Interviewer: The target is an isochorismatase family protein.

Target sequence: MSGLRRRAVREESQENDYERAGLDGSLTPGTSPALLLVDPARAYVDPDCPLYAGVEPAVEAMRALLAGARRAGIPVVVTRVRFRPDGGDGGVFFRKVPTLRVFAEGSPYGDFIDGLAPTPDELTVTKQYPSAFFGTSLAAYLTANRIDTLLIGGLSTSGCVRATALDAMQHGFVPVVVEDAVGDRDPDVHAANLFDIRHKIGEVWPLERVMGYLAGAAPRGERP

Starting minibinder: NDEENNEYLMIIADWAAGRLERMLETGDYTDEELVKILNVIIDSLEGMPPSARREAARRLARR

Backbone model:
């Protein structure tokens, strides 16, 4: 009760100020979307992991989103974080967040959550940093497949999701973060980051709106 | 095919049921939100043939 009311009141007050500043634009998703699931890793839903975040509702929404994307026949990309066992490829990020060692190669915590693993025909992007675009082939892949819109679910809202949405926009894709299908350990941090994404980066849509868009879209990624 | 459609609708219904459970546990919802989520569940079940609806109902009841 109070959490929903607090979020709604905060968003209304901040929304009024942002409208006065002209930060109220919107982007129209194109006709060539792909789904990107960011880091749906067991680490975030295993209570024994230090990174446990209690984001099971977002995981349920991710399963629904993934099913919708597959039904629509659009490209699916899933990311994972993986480091060498010694953390040698983790740079400053690994030093900043030592808990990232749960994503060392061989750790089960880096495995995909049940029901969210990509198929062999779907692209897996392995990354060491927050943005799925940083140091990866993601931008080239999306461009080669003539993708104009990126539907984004995954974990965490304030971390890899936000960084990835920002880079998607900067690369010229329309980012649509799926509100129900992203999650974070702190609800206030989650809400603040979605607010920023919505006003400065891209779109934030509830799952039902994304599912309606998918039902109306008929992307054939290799067709004009 | 009918089996793929039923599984898709089951996944949607399962997500909606989970959301409904959390809404009822916390009391954190408006009348509009409650109606919307109930309609998602109902619409998903209506999209299935009767035999699939019975199996879906059993799965949702086990939540």
């Amino acid at each position: 009760m109070s959490g929903l009311r607090r979020r709604a009141v905060r968003e209304e007050s901040q929304e009024n100020d942002y409208e006065r500043a002209g930060l109220d634009g919107s982007l129209t998703p194109g006709t060539s979307p792909a789904l990107l699931l960011v880091d749906p890793a067991r680490a975030y839903v295993d209570p024994d992991c230090p990174l446990y975040a209690g984001v099971e509702p977002a995981v349920e929404a991710m399963r629904a989103l993934l099913a919708g994307a597959r039904r629509a026949g659009i490209p699916v990309v899933v990311t994972r974080v993986r480091f060498r066992p010694d953390g040698g490829d983790g740079g400053v990020f690994f030093r900043k967040v030592p808990t990232l060692r749960v994503f060392a190669e061989g750790s089960p915590y880096g495995d995909f959550i049940d029901g969210l693993a990509p198929t062999p025909d779907e692209l897996t992007v392995t990354k060491q940093y927050p943005s799925a675009f940083f140091g990866t082939s993601l931008a080239a892949y999306l461009t080669a497949n003539r993708i104009d819109t990126l539907l984004i679910g995954g974990l965490s809202t304030s971390g890899c999701v936000r960084a990835t949405a920002l880079d998607a926009m900067q690369h010229g894709f329309v980012p649509v973060v799926v509100e129900d299908a992203v999650g974070d350990r702190d609800p206030d941090v989650h809400a603040a980051n979605l607010f920023d994404i919505r006003h400065k980066i891209g779109e934030v849509w509830p799952l039902e709106r994304v599912m309606g868009y998918l039902a109306g879209a008929a992307p054939r990624g290799e067709r004009p | 095919n009918d089996e793929e459609n039923n599984e898709y609708l089951m996944i949607i219904a399962d997500w909606a049921a989970g959301r409904l459970e959390r809404m009822l546990e916390t009391g954190d919802y408006t009348d509009e939100e409650l109606v919307k989520i109930l309609n998602v569940i109902i619409d998903s079940l209506e999209g299935m043939p009767p035999s699939a609806r019975r199996e879906a109902a059993r799965r949702l009841a086990r939540r």

Designer: All structures and binding effects here are computer predictions, with none measured experimentally.

Interviewer: What does I11R do to the binder in the first round?

Designer: It ranks far worse than the starting design, our reference. I11, in the binder's first helix, rests against the target's R63, A64 and A67. With arginine there, no reliable binding arrangement emerges. A long, positively charged side chain probably suits neither the small, nonpolar alanines nor the neighboring target arginine.

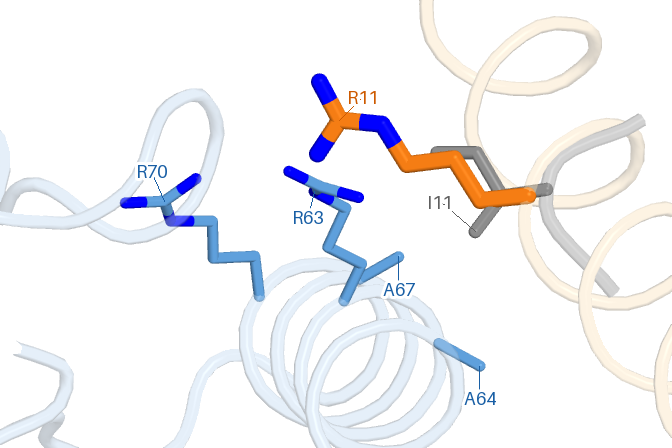
I11R beside target R63, A64, A67 and R70, with the old side chain gray, the new one orange and target residues blue. Here and below, any dashes link polar atoms that lie close in one sampled model; the description keeps to bonds found in a majority of the models.

Interviewer: How about I11L+R22Q?

Designer: That is expected to be a weaker binder. L11 keeps the target's R63 and A64 but no longer reaches A67. Farther along the helix, Q22 gives up the arginine's packing against target P57 and its salt bridge to target E60. The binder's I12 and W15 also leave A64 and pick up target M211 and D180, respectively. Either mutation could account for the decline.

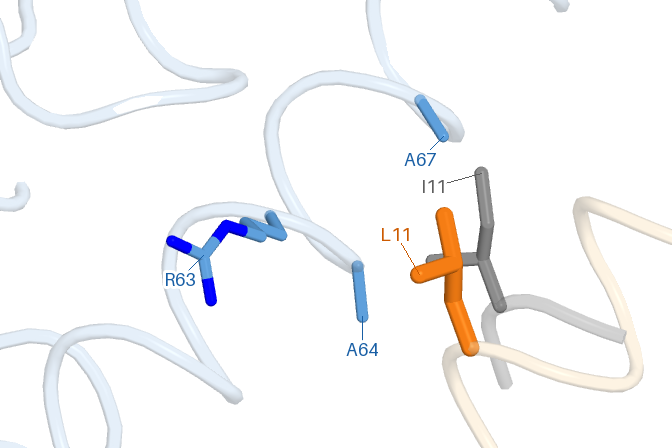
I11L with target R63, A64 and A67.

Interviewer: What happens with Y8F?

Designer: The ranking is essentially unchanged, so the reference keeps tyrosine. Y8, in the first helix, lies against the target's A67, R71 and M211. Phenylalanine preserves that packing and adds target G68. This suggests the ring does the work and the hydroxyl is dispensable.

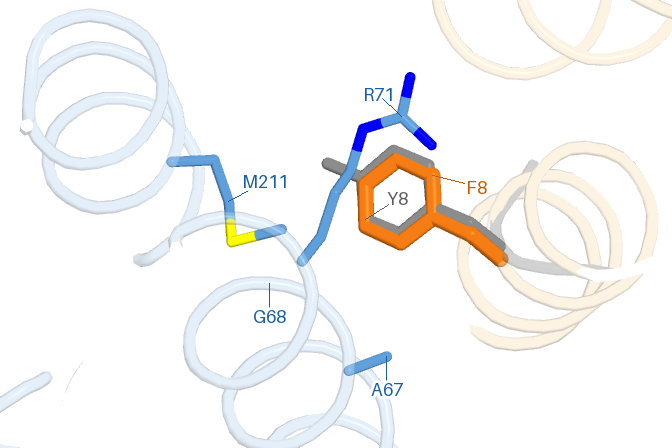
Y8F with target A67, G68, R71 and M211.

Interviewer: And I11V+I12L?

Designer: The pair ranks far worse. In the reference, I11 covers the target's R63, A64 and A67, and I12 also leans on A64. After the mutations, the binder cannot be placed with confidence. Both side chains remain hydrophobic, so size and branching seem to matter here, though I can't separate the shortening at 11 from the reshaping at 12.

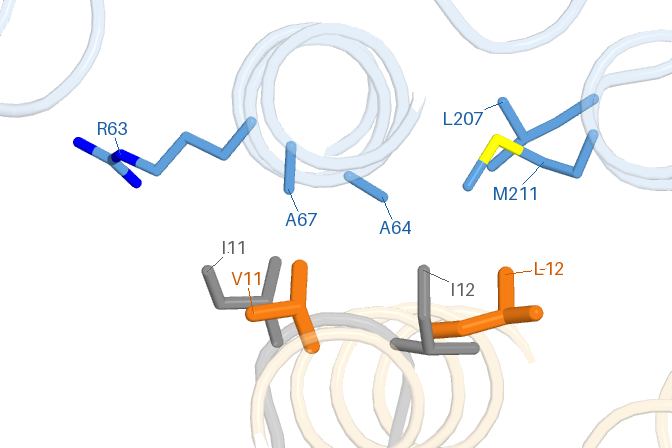
I11V+I12L with target R63, A64, A67, L207 and M211.

Interviewer: Next is R63K, at the binder's own last residue.

Designer: We expect a weaker binder. That terminal arginine forms a salt bridge with target E60, whereas lysine makes no lasting contact. The binder's I12 gains target M211 and its W15 gains target D180, evidently without compensating. Arginine's broad guanidinium group may hold a carboxylate more readily than lysine's single amino group does.

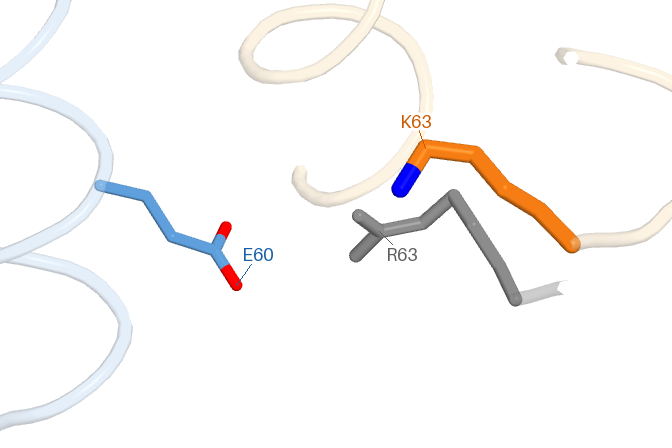
Binder R63K with target E60.

Interviewer: What does A13L bring?

Designer: It ranks better and becomes the reference. Position 13 is in the first helix, but neither alanine nor leucine steadily touches the target, so the contacts don't explain the gain. Leucine might improve packing within the binder, but that is conjecture.

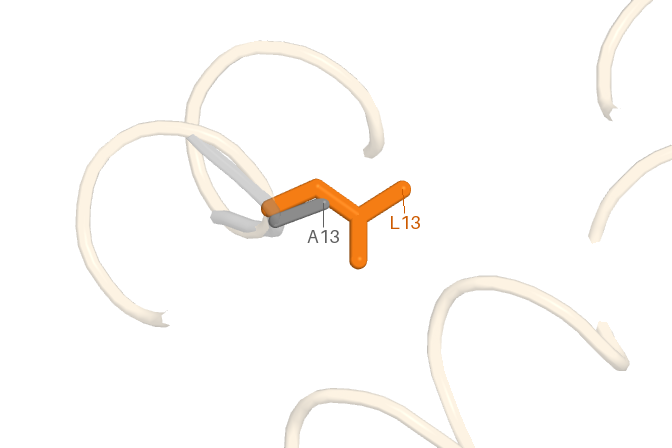
A13L, with no target residue close enough to be drawn.

Interviewer: With L13 in place, how does G27E fare?

Designer: About level with the reference, and it is not kept. This position, in the loop after the first helix, has no persistent target contact as glycine or glutamate. Elsewhere, the salt bridge between binder R19 and target E208 disappears with no apparent cost.

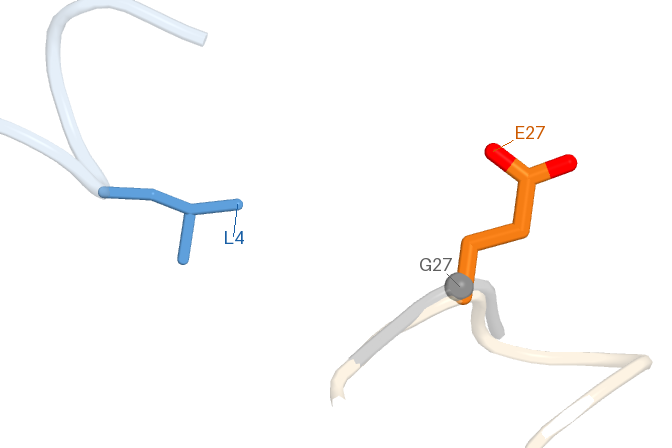
G27E with target L4.

Interviewer: What about T26V+D28I?

Designer: The combination ranks worse. Position 26, at the end of the first helix, stays clear of the target either way. In the loop, D28 only grazes target L4, while isoleucine settles against it. That extra packing doesn't explain a decline. Replacing polar side chains with hydrophobic ones may disfavor the turn, but neither mutation is tested alone.

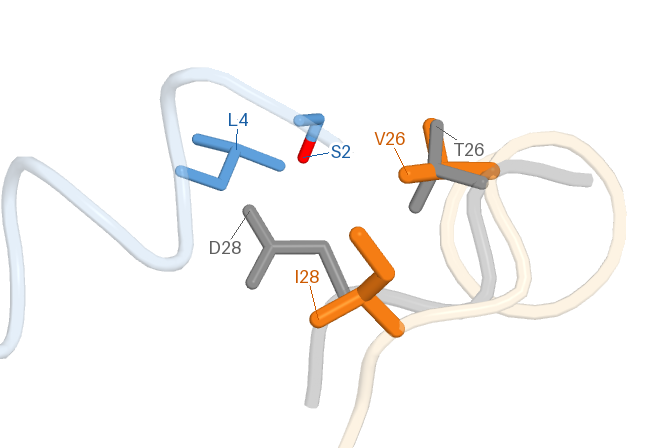
T26V+D28I with target S2 and L4.

Interviewer: What is the outcome for R22M?

Designer: A weaker binder is expected. Methionine retains neither R22's packing on target P57 nor its salt bridge to target E60, and binder R19 also lets go of target E208. Methionine is long but uncharged. Since glutamine loses the same contacts at 22, I infer that the positive charge helps in this arrangement.

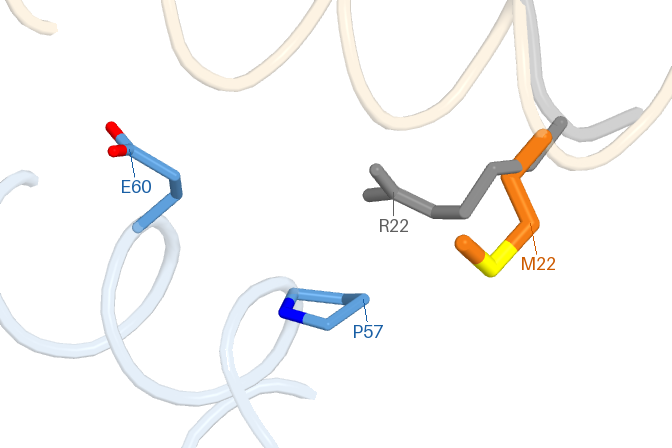
R22M with target P57 and E60.

Interviewer: And V35A, in the second helix?

Designer: It makes no real difference to the ranking, so valine stays. Neither side chain engages the target consistently. The bridge from binder R19 to target E208 drops out again, which suggests that this particular pairing is easily lost and contributes little alone.

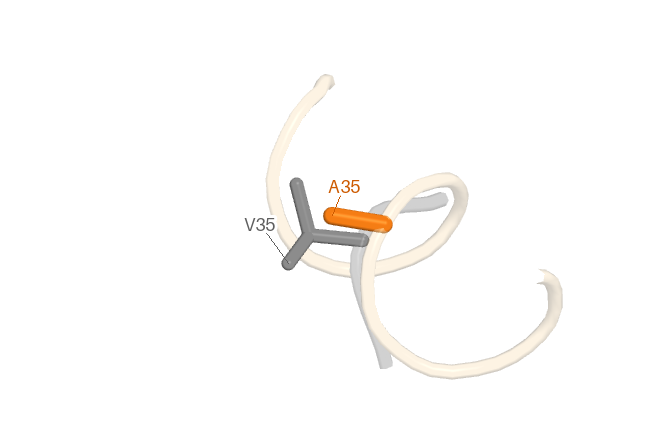
V35A, with no target residue near enough to show.

Interviewer: Where does I11S land?

Designer: Far worse than the reference. Isoleucine's packing against target R63, A64 and A67 gives way to a complex with no dependable placement. Serine is small and polar, and probably leaves that patch uncovered. Together with the arginine result, this points to a need for a well-fitting hydrophobic side chain at 11.

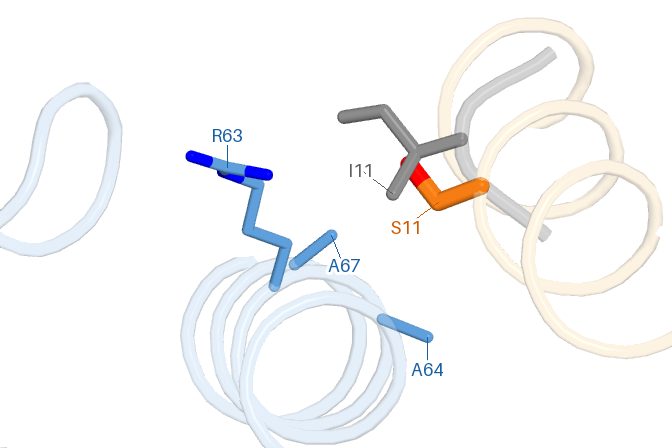
I11S with target R63, A64 and A67.

Interviewer: How does R19N do?

Designer: It is expected to bind more weakly. From the first helix, R19 forms salt bridges with the target's D180 and E208. Asparagine, shorter and neutral, holds neither. Other rounds lose the E208 bridge without penalty, so the cost may come from losing D180, or from leaving this acidic patch without a positive partner altogether.

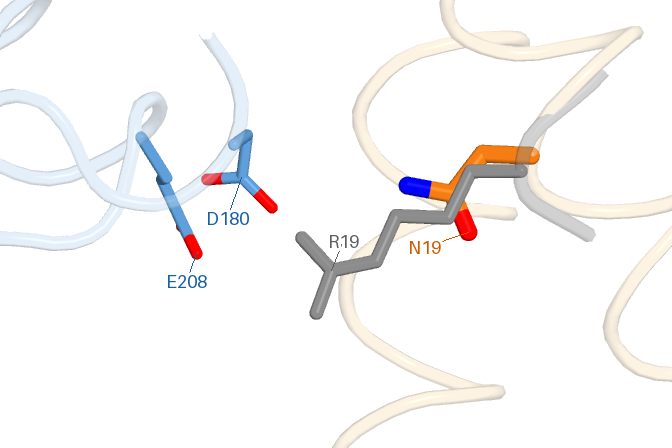
R19N with target D180 and E208.

Interviewer: Then L9N+I37V?

Designer: The ranking hardly moves, and the reference stands. Position 9 in the first helix and position 37 in the second have no stable target contacts before or after, which may be why the pair is tolerated. Binder R19 once more loses target E208.

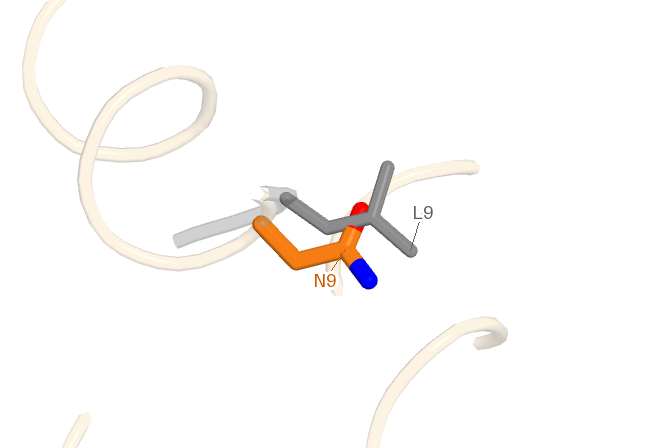
L9N, with no target residue within drawing range.

Interviewer: What comes of K36S?

Designer: This one is expected to be a stronger binder, and it becomes the reference. K36, in the second helix, only brushes target E208, while serine packs against it, and the whole binder shifts. Binder Y8 trades target M211 for R70, binder L9 reaches target R71, and binder I12 gains target A67. Meanwhile, binder W15 leaves target E60 and binder R22 leaves target P57. Lysine might seem the natural partner for a glutamate, but the smaller serine may let the second helix sit closer.

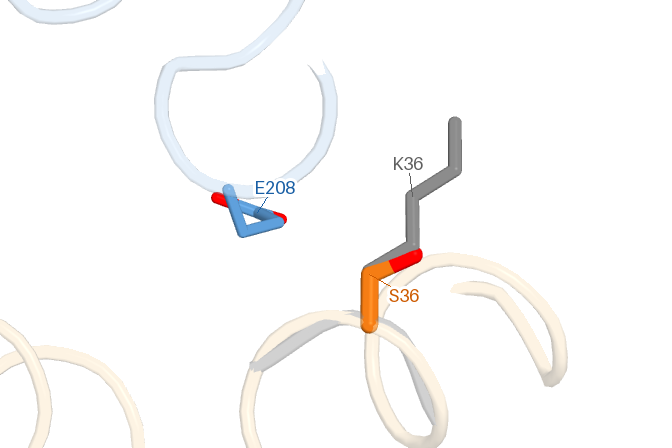
K36S with target E208, the old binder laid onto the new pose.

Interviewer: Building on that, what does I37V+V40L do?

Designer: It ranks better, and both mutations join the reference. After the shift, these second-helix positions face the target. V37 keeps isoleucine's contact with target E208. V40 touches target E208 and M211, whereas L40 rests on M211 alone. Leucine may fit that nonpolar methionine better, but I can't credit it separately, since the earlier test of I37V has a different partner mutation and precedes the shift.

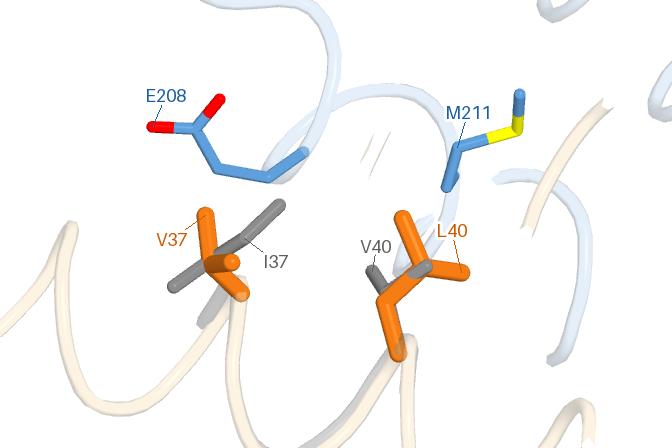
I37V+V40L with target E208 and M211.

Interviewer: What about L40E?

Designer: It ranks far worse, so leucine stays. Glutamate loses the contact with target M211, and the binder moves. Its Y8, L9 and I12 lose target R70, R71 and A67, respectively, while Y8 regains M211, I12 regains A64 and R22 regains P57, much as in the starting arrangement. A negative charge is probably unwelcome against methionine and close to target E208.

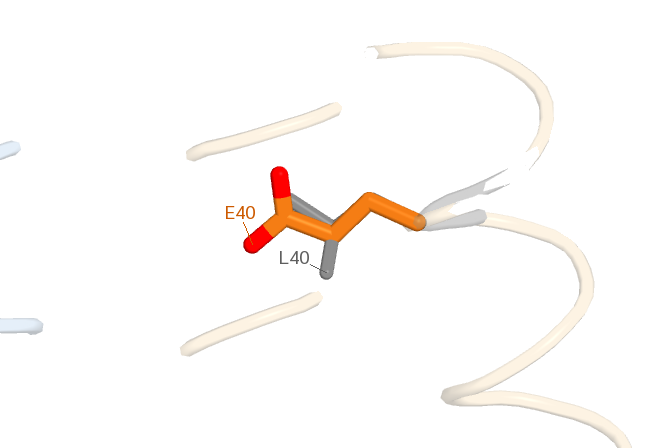
L40E, the old binder laid onto the new pose, with no target residue close enough to be drawn.

Interviewer: And L9I?

Designer: It ranks about the same and is not adopted. Both leucine and isoleucine pack against target R71, presumably along the nonpolar stretch of its side chain, so the branching seems unimportant here. Binder L40 also picks up target E208, to no clear benefit.

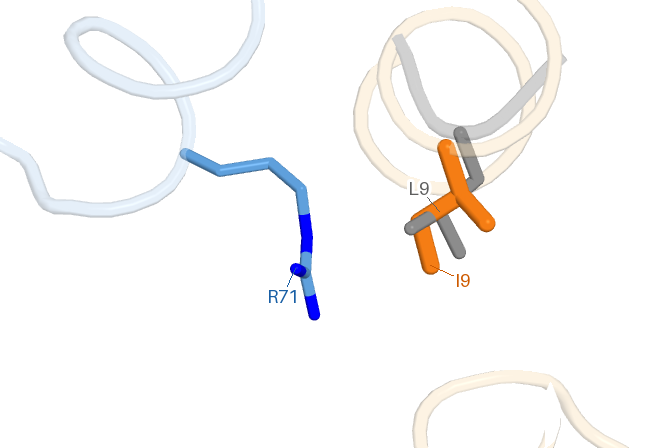
L9I with target R71.

Interviewer: Which design comes out best overall?

Designer: The one carrying A13L+K36S+I37V+V40L. It ranks far better than the start, and its interface is predicted with confidence.

Final sequence: NDEENNEYLMIILDWAAGRLERMLETGDYTDEELVSVLNLIIDSLEGMPPSARREAARRLARR

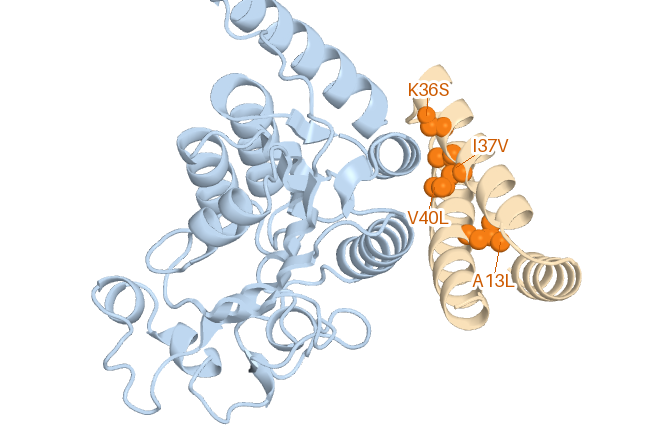
The final complex, with the target pale blue, the binder pale orange and side chains that differ from the start as orange spheres.

Interviewer: So what does this target want from a binder?

Designer: The predictions favor a largely hydrophobic first-helix face laid along the target helix running from E60 to R71. Binder I11, over target R63, A64 and A67, looks especially demanding: every variant that replaces it ranks worse. Beside it, binder I12 packs on target A67 and M211. At binder position 8, either tyrosine or phenylalanine serves in the starting arrangement, and position 9 takes leucine or isoleucine against target R71. Binder W15 spans target E60, A61, A64, D180 and L207, and binder N5 hydrogen-bonds to target R71, though neither is mutated here.

On the second helix, the predictions favor a small serine at 36 and accept valine at 37, both against target E208, with leucine at 40 on target M211. Leucine at 13 is also favored, without touching the target.

Around this core, they favor arginine at binder position 19, which ends up paired with target E208. The binder's arginines at 22 and 63 help in the earlier arrangement, although neither keeps a steady contact in the final one. Binder D28 finishes in a salt bridge with target R7, while binder E33 sits near the like charge of target E208, a possible liability that remains untested.

What the predictions disfavor most is a charged or small polar side chain at binder position 11, the joint reshaping of 11 and 12, and an acidic residue at 40.